# An antibody Fv against SEC31, substitution by substitution

The surface this antibody covers is made of helices and the loops between them, with acidic and basic side chains set among a few nonpolar ones. It belongs to protein transport protein SEC31 from Sordariomycetidae, of which the sequence here may represent one domain. All structures and binding outcomes below come from computation, and none from experiment.

Target: MVDTLSRDMQRVASKAPQNFAPQVKDTQKRLNLLFDHLNNEELVKPDTIAQLSQLANALESKNYGEAHQIQVSIHENKTEECGNWMVGIKRLISMSKATP

Starting Fv: VH: EVQLQESGPSLVKPSQTLSLTCSVTGDSETRFRWSWIRKFPGNKLEYMGYIRAKGRTTYHPSLKSRISITRDTSKNQYYLQLNSVTTEDTATYYCARQYLHYWGQGTSVTVSS VL: DIVLTQSPATLSVTPGDSVSLSCRASQSVDDLLHWYQQKSHESPRLLIKYASESLSGIPSRFSGSGSGTDFTLSINSVETEDFGMYFCQQSDDPLLTFGGGTKLEIK

Backbone model:
């Protein structure tokens, strides 16, 4: 899951217009917060990790509708687990859709 | 629903060690950062530090030489130890769970001769 | 250290008024700023996370705005239960910091 999200973030960063550079940098910062939580086995519970894996696979398959639906489901049902990193997921989906 | 409750002495003499316990009920999940915060007279809040899910700690630099945060996950308890207290450590002490969604009720501690 | 400066220190209002509370950060914290309410003899309660995100169980009259260094908590039509202390708190640095607070009191 982490590798899949990182590959899509790198792809988006390489294709993003110059005027999106601040948003790309902030999105990477927020994804790194998620990766820190995962590496330390904190905050994000196993069932949420499974949903994030499904979201990452949807992004890799360019199924942006499914990715969005999963993101909304996590945000609505996992309020305490959704920290600073959820905005990064939202932005990655949006930027990924704009750079197919 | 998760509940946090602080316990310990309400009065500590200068130069002694303040020891507080945070007891957690209603949830056995340990995958959080567990924090200690204190509120001074005059309503100033200070974040003292936290213990991570895997046991690593991070402390406010001003307290690093005399603070210790520990845990016993089998008892679902988190502990604050503050060495060499002075009257400036008089405060209400809170424990809280990551992103500070859940706070304990607070325990008032006075440091006085 | 990220210093958060809240203003005003005290805000006296009549129930029904709409008010805005300010928090300014010494450096950009993006939207990693959160608002808490603390009533007398109670623990702080999280009102708004990430500058503007609502929480379940918090009345809709509370809203937040801002990003970077300047943030606002708005209360539309203050109710008598809203009086108390309000704190902003940043999470951009893992060592969290709080603002000095704004006391909301009855006029």
């Amino acid at each position: 899951m982490v590798d899949t999200l990182s590959r899509d973030m790198q792809r988006v960063a390489s294709k993003a217009p110059q005027n999106f550079a601040p948003q790309v940098k902030d999105t990477q910062k927020r994804l790194n917060l998620l990766f820190d939580h995962l590496n330390n086995e904190e905050l994000v519970k196993p069932d949420t990790i499974a949903q994030l894996s499904q979201l990452a696979n949807a992004l890799e398959s360019k199924n942006y509708g499914e990715a969005h639906q999963i993101q909304v489901s996590i945000h609505e049902n996992k309020t305490e687990e959704c920290g600073n990193w959820m905005v990064g997921i939202k932005r990655l989906i949006s930027m990924s859709k704009a750079t197919p | 629903e998760v509940q946090l409750q602080e316990s310990g002495p309400s009065l500590v003499k200068p130069s002694q060690t303040l020891s507080l316990t945070c007891s957690v009920t209603g949830d056995s999940e340990t995958r959080f950062r567990w924090s200690w915060i204190r509120k001074f007279p005059g309503n100033k809040l200070e974040y003292m530090g936290y213990i991570r899910a895997k046991g690593r700690t991070t402390y406010h630099p001003s307290l690093k030489s005399r603070i210790s945060i520990t845990r016993d996950t089998s008892k679902n308890q988190y502990y604050l130890q503050l060495n060499s207290v002075t009257t400036e450590d008089t405060a209400t002490y809170y424990c809280a769970r990551q992103y500070l969604h859940y706070w304990g009720q607070g325990t008032s501690v006075t440091v006085s001769s | 250290d990220i210093v958060l400066t809240q203003s005003p220190a005290t805000l006296s209002v009549t129930p029904g008024d709409s008010v805005s509370l300010s928090c300014r950060a010494s450096q950009s914290v993006d939207d990693l700023l959160h608002w808490y309410q603390q009533k007398s003899h109670e623990s702080p309660r999280l009102l708004i996370k990430y500058a503007s995100e609502s929480l379940s169980g918090i009345p809709s009259r509370f809203s937040g705005s801002g990003s970077g260094t300047d943030f606002t908590l708005s209360i539309n039509s203050v109710e008598t239960e809203d009086f108390g202390m309000y704190f902003c708190q940043q999470s951009d640095d893992p060592l969290l910091t709080f603002g000095g607070g704004t006391k909301l009191e009855i006029k």

Numbering is sequential along each chain. Antibody residues are marked HC (heavy chain) or LC (light chain), and unmarked residues belong to the target. Each variant is built on the incumbent, the best design so far, and compared with it.

## 1. HC R52E and K54Y

With HC R52E and K54Y, computed binding goes down, and the starting design stays. In the incumbent's CDR-H2, HC Arg52 forms salt bridges with Asp36 and Glu42, while HC Lys54 rests against Asn40 and Glu41. The variant has no reliable pose from which to read contacts. Removing positive charge and adding a carboxylate beside this acidic patch plausibly causes repulsion, though the substitutions cannot be judged separately.

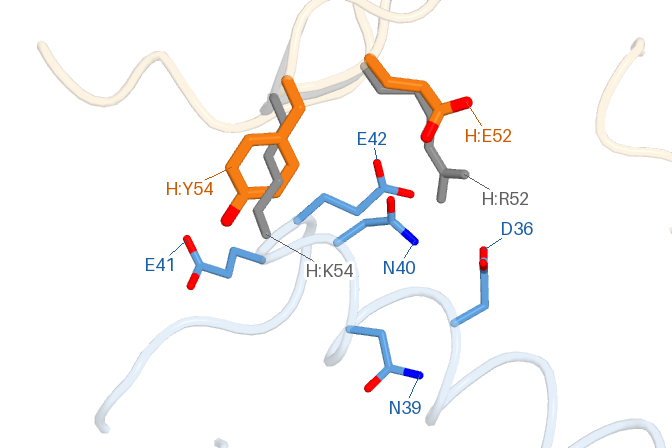
HC R52E and K54Y, laid onto the earlier pose near Asp36, Asn40, Glu41 and Glu42, with old side chains gray, new ones orange and target residues blue. Only one of the repeated predictions is pictured each time, with dashes for its possible hydrogen bonds; only those that persist from model to model count as bonds in the text.

## 2. HC F32P

HC F32P is predicted to be damaging and is dropped. HC Phe32, in CDR-H1, lies against Leu43 and Glu80, whereas the proline variant cannot be placed with confidence. Proline removes the aromatic surface and restricts the backbone, and either change could unsettle the loop.

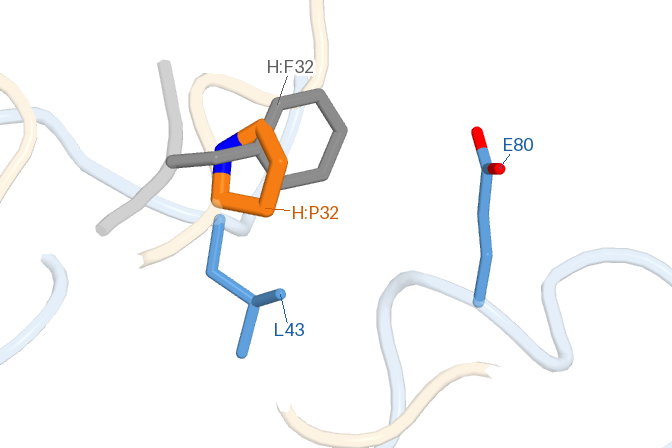
HC F32P, with target Leu43 and Glu80.

## 3. HC R52Y

HC R52Y makes the modelled interaction much stronger, and this variant becomes the incumbent. Arginine's salt bridges to Asp36 and Glu42 give way to a tyrosine packed against Glu42. HC Arg33 loses its bridges to the same acids, while HC Glu29 gains one to Lys45 and HC Arg31 adds packing against Glu41 and Leu43.

Exposed salt bridges often contribute little, because their partners must shed water to form them. The ring may instead let the heavy chain settle more closely on the target's Glu41–Lys45 loop.

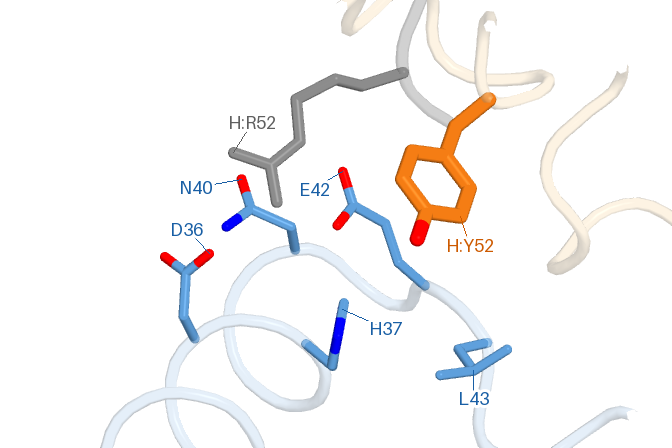
HC R52Y, with target Asp36, His37, Asn40, Glu42 and Leu43.

## 4. HC Q98N and Y99F

Together, HC Q98N and Y99F are computed to be favorable, and both are carried forward. In CDR-H3, HC Gln98 hydrogen-bonds to the backbone of Glu80, while the shorter asparagine bonds to its side chain. HC Tyr99 has no stable partner in the incumbent, but phenylalanine packs against Leu43 and Gly83. These gains apparently outweigh losses elsewhere, including a bond from LC Tyr50 to the Cys82 backbone. Either substitution could be responsible.

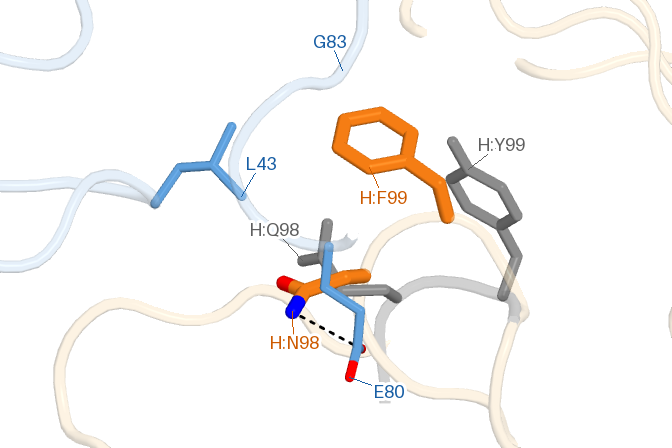
HC Q98N and Y99F, with target Leu43, Glu80 and Gly83.

## 5. HC Y52F and LC S91N

HC Y52F with LC S91N leaves computed binding essentially unchanged, so the incumbent stands. Phenylalanine meets Glu42 as tyrosine does, suggesting that the ring matters more than its hydroxyl. In CDR-L3, LC Ser91 only grazes Asn84, and asparagine makes similarly faint contact with Gly83 and Asn84.

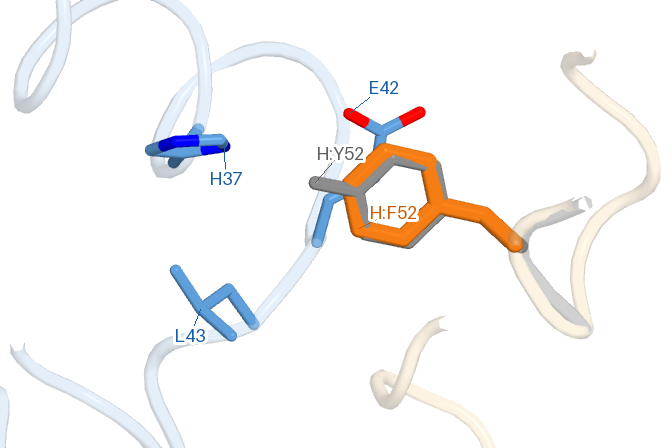
HC Y52F, with target His37, Glu42 and Leu43.

## 6. HC E29D and F99Y

The pair HC E29D and F99Y is predicted to be tolerated, without displacing the incumbent. Aspartate keeps the salt bridge to Lys45 but loses glutamate's packing. Tyrosine now covers Leu43 and Gly83 just as phenylalanine does, so either ring seems to serve, and hydroxyl removal alone is a doubtful explanation for variant 4. Elsewhere, LC Asp30 gains a bridge to Arg30 and LC Leu32 leaves Val87.

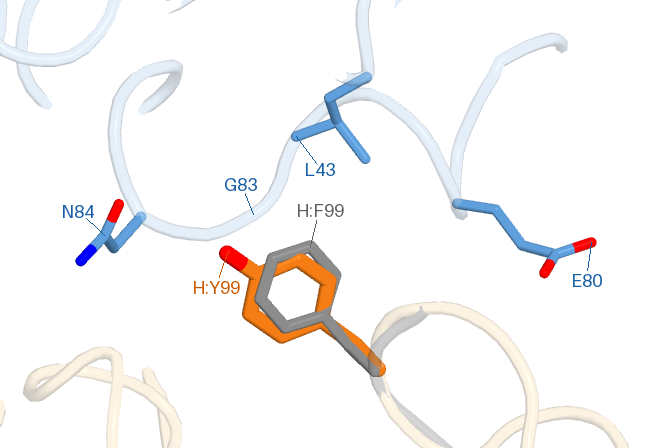
HC F99Y, with target Leu43, Glu80, Gly83 and Asn84.

## 7. HC Y52W and LC Y50K

Under HC Y52W and LC Y50K, the modelled interaction gets weaker, and neither is kept. Tryptophan reaches beyond Glu42 to His37 and Leu43, and lysine retains the CDR-L2 tyrosine's contact with His75. However, HC Arg31 leaves Glu42, LC Asp31 loses its salt bridge to Lys90, and LC Leu32 leaves Val87. The bulkier ring may shift the antibody, or lysine may sit poorly near the target's basic residues.

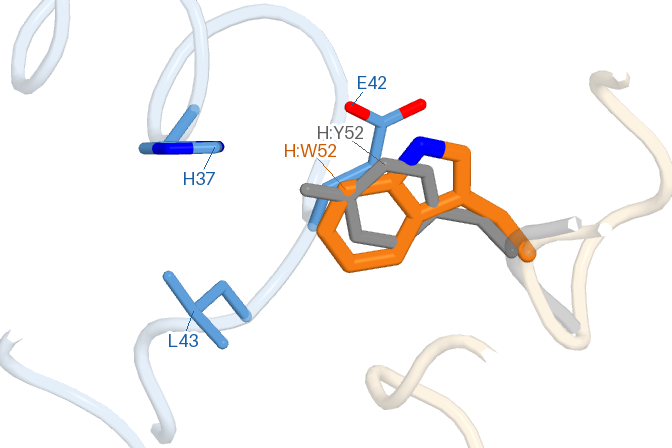
HC Y52W, with target His37, Glu42 and Leu43.

## 8. HC E29G and Y102R

Combining HC E29G with Y102R is computed to be unfavorable, and the incumbent remains. Glycine gives up both the packing and the salt bridge of HC Glu29 with Lys45. In CDR-H3, HC Tyr102 lies against Glu80, which arginine scarcely reaches despite its complementary charge. Either loss could account for the decline.

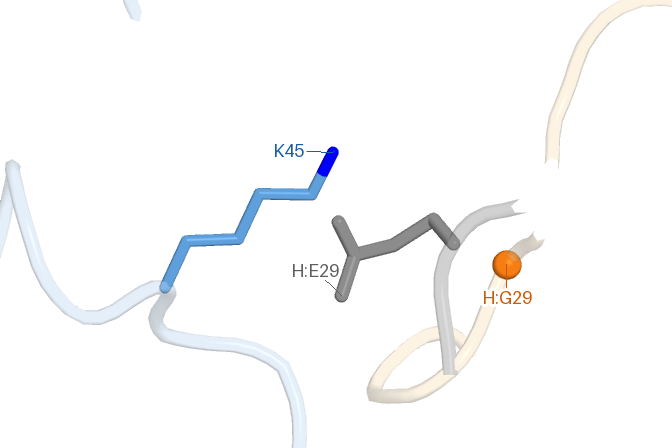
HC E29G, with target Lys45.

## 9. HC H101F

HC H101F is predicted to be neutral and is not adopted. Histidine at this CDR-H3 position packs against Glu80, and phenylalanine against neighboring Thr79. LC Asp30 also gains contact with Val87, and LC Tyr50 bonds to the Thr79 backbone. The rearrangement appears to be an even trade.

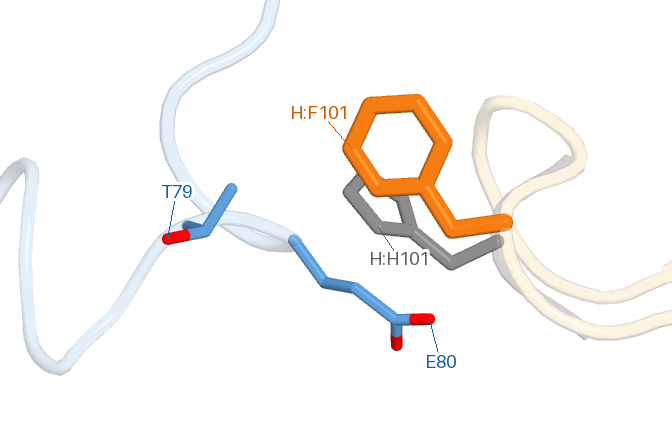
HC H101F, with target Thr79 and Glu80.

## 10. HC H101L and LC L32I

With HC H101L and LC L32I, computed binding goes down sharply, and both are discarded. Leucine still touches Glu80 as histidine does, and isoleucine in CDR-L1 still touches Asn84 and Val87. The losses lie next door: the HC Asn98 hydrogen bond to Glu80 and the LC Asp31 bridge to Lys90. Altered side-chain shapes may disturb these neighbors, but the contacts do not fully explain so large a drop.

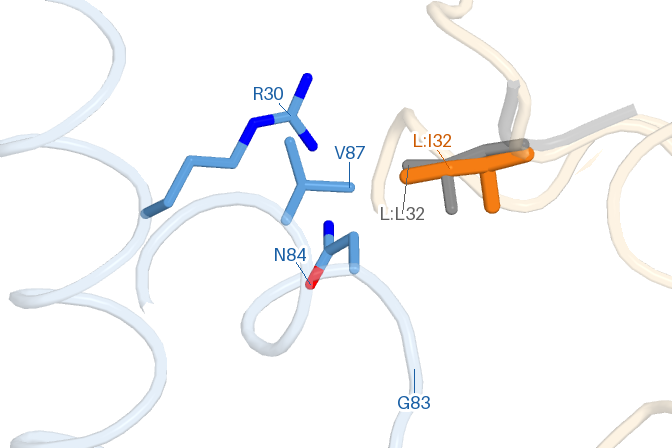
LC L32I, with target Arg30, Gly83, Asn84 and Val87.

## 11. HC F99T

HC F99T weakens the modelled interaction, so phenylalanine stays. Threonine finds no lasting contact where the ring covers Leu43 and Gly83, and HC Asn98 stops packing against Glu80. New contacts from HC Phe32 to Leu43 and from HC Arg56 to Asp36 do not make up the difference. Threonine is probably too short to span this patch.

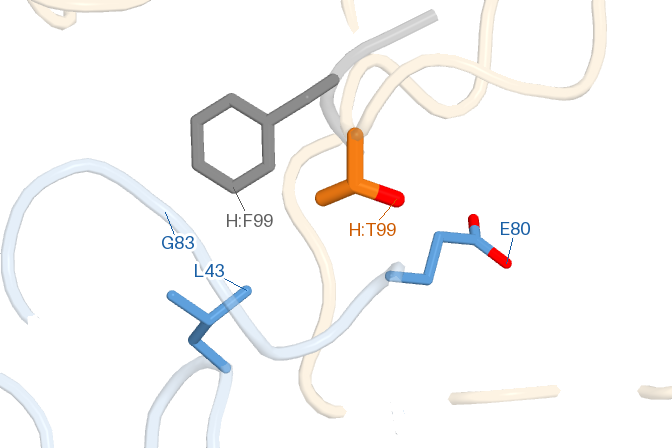
HC F99T, with target Leu43, Glu80 and Gly83.

## 12. HC R97K and LC K49Q

HC R97K and LC K49Q are predicted to be tolerated, and the incumbent is retained. Lysine preserves the CDR-H3 arginine's salt bridge to Glu80. In the framework, LC Lys49 packs against and hydrogen-bonds to Thr79, which glutamine only brushes. HC Asn98 and HC Tyr102 also release Glu80, perhaps offset by new packing from HC Arg31 on Lys45 and from HC Phe32 on Leu43 and Glu80.

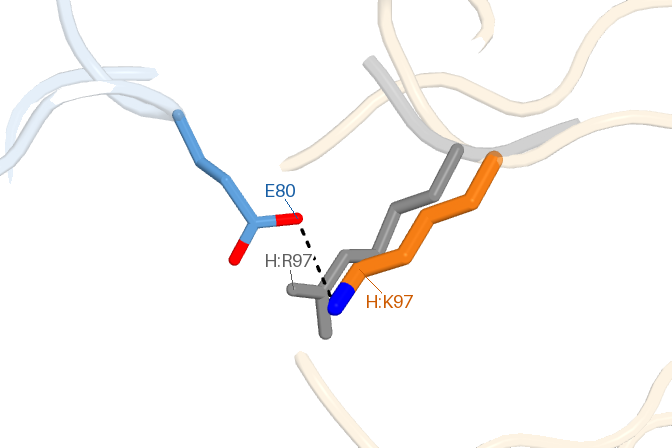
HC R97K, with target Glu80.

## 13. LC E53L and S91L

With LC E53L and S91L, computed binding goes up, giving a new incumbent. In CDR-L2, leucine gives up glutamate's hydrogen bond to His75 but keeps the packing. LC Leu91 rests on Gly83, whereas serine only grazes Asn84. LC Tyr50 gains bonds to the backbones of Thr79 and Gly83, and LC Asp30 meets Val87.

Glycine has no side chain, so it leaves a surface that leucine can cover closely. That fits the lack of gain with asparagine in variant 5, although neither leucine is tested alone.

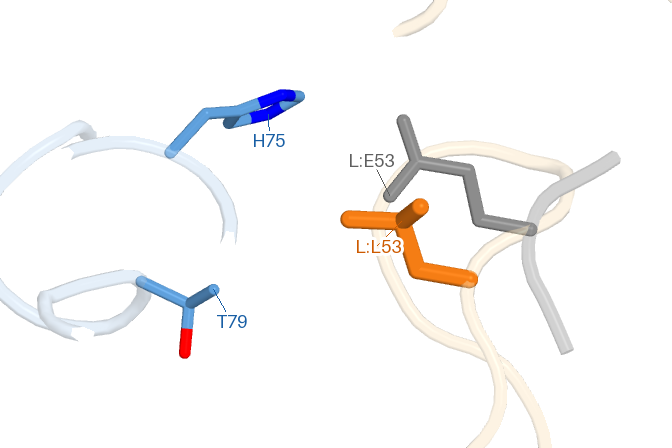
LC E53L, with target His75 and Thr79.

## 14. HC N98V and Y102W

HC N98V plus Y102W is predicted to be severely damaging, and the incumbent holds. Valine cannot supply asparagine's side-chain hydrogen bond to Glu80 and finds no other steady partner. Tryptophan, though larger than tyrosine, hardly meets Glu80. HC Phe32 moves onto that residue, but nonpolar contact is probably a poor replacement for a bond to the carboxylate.

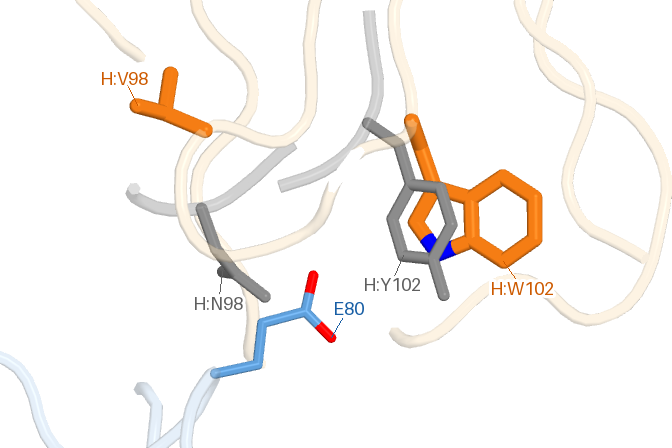
HC N98V and Y102W beside target Glu80, with the old binder laid onto the new pose.

## 15. LC K49R

Computed binding holds steady with LC K49R, and lysine is kept. Arginine reproduces both the hydrogen bond and the packing with Thr79, as suits another long side chain ending in a hydrogen-bond donor.

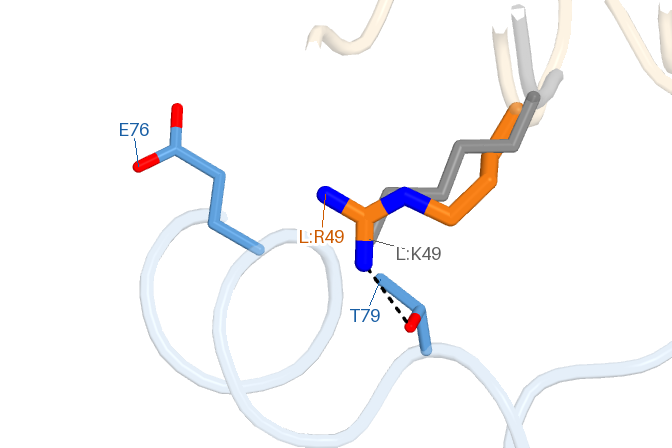
LC K49R, with target Glu76 and Thr79.

## 16. HC R97H and LC D30S

HC R97H together with LC D30S is computed to be unfavorable and is not kept. Histidine, shorter and mostly uncharged, trades the salt bridge to Glu80 for a glancing contact. In CDR-L1, serine reduces aspartate's bridge with Arg91 to a hydrogen bond and leaves Val87. HC Asn98 also shifts to the Glu80 backbone, and HC Tyr102 loses its packing. The loss of charge pairing in both chains is a likely cause.

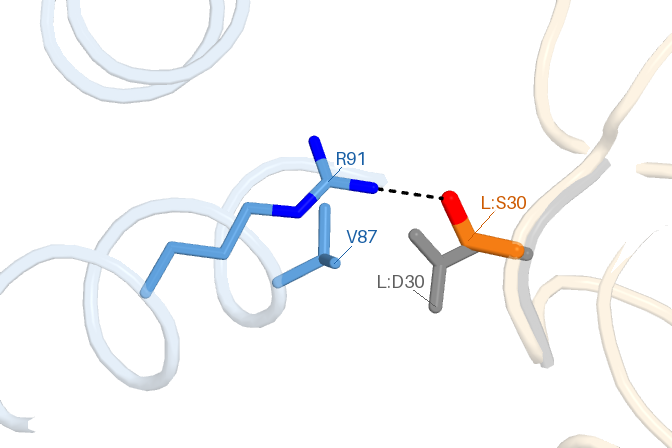
LC D30S, with target Val87 and Arg91.

## The resulting design

The best design is variant 13, carrying HC R52Y, Q98N and Y99F with LC E53L and S91L. Its modelled pose is confident, and its predicted binding is far stronger than that of the starting Fv.

Final Fv: VH: EVQLQESGPSLVKPSQTLSLTCSVTGDSETRFRWSWIRKFPGNKLEYMGYIYAKGRTTYHPSLKSRISITRDTSKNQYYLQLNSVTTEDTATYYCARNFLHYWGQGTSVTVSS VL: DIVLTQSPATLSVTPGDSVSLSCRASQSVDDLLHWYQQKSHESPRLLIKYASLSLSGIPSRFSGSGSGTDFTLSINSVETEDFGMYFCQQLDDPLLTFGGGTKLEIK

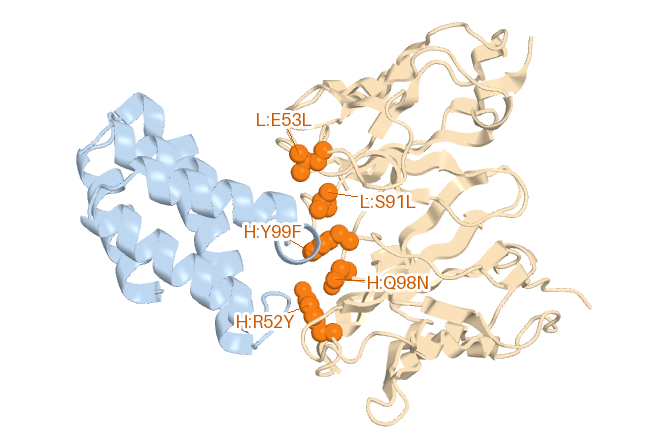
The final complex, with the target pale blue, the binder pale orange and side chains that differ from the start as orange spheres.

## What this target wants from a binder

At Glu80, the predictions favor a long cation at HC 97 and a short amide at HC 98, supported by HC His101 and HC Tyr102. They favor tyrosine or phenylalanine both at HC 52, against Glu42, and at HC 99, across Leu43 and Gly83. HC Arg31 grips the target loop through packing and backbone hydrogen bonds, and an acid at HC 29 suits Lys45.

The favored light chain places leucines against His75 and Gly83, tyrosine at LC 50 along the target backbone, and lysine or arginine at LC 49 beside Thr79. LC Asp30, LC Asp31 and LC Asp92 complement Arg91, Lys90 and Arg30, respectively.

The predictions argue against proline at HC 32 and a small side chain such as threonine at HC 99. With less certainty, because these changes come in pairs, they also disfavor an acid at HC 52, tryptophan in place of the contact tyrosines, swapping HC His101 and LC Leu32 for other aliphatic shapes, and removing the polar partners of Glu80, Lys45 or Arg91.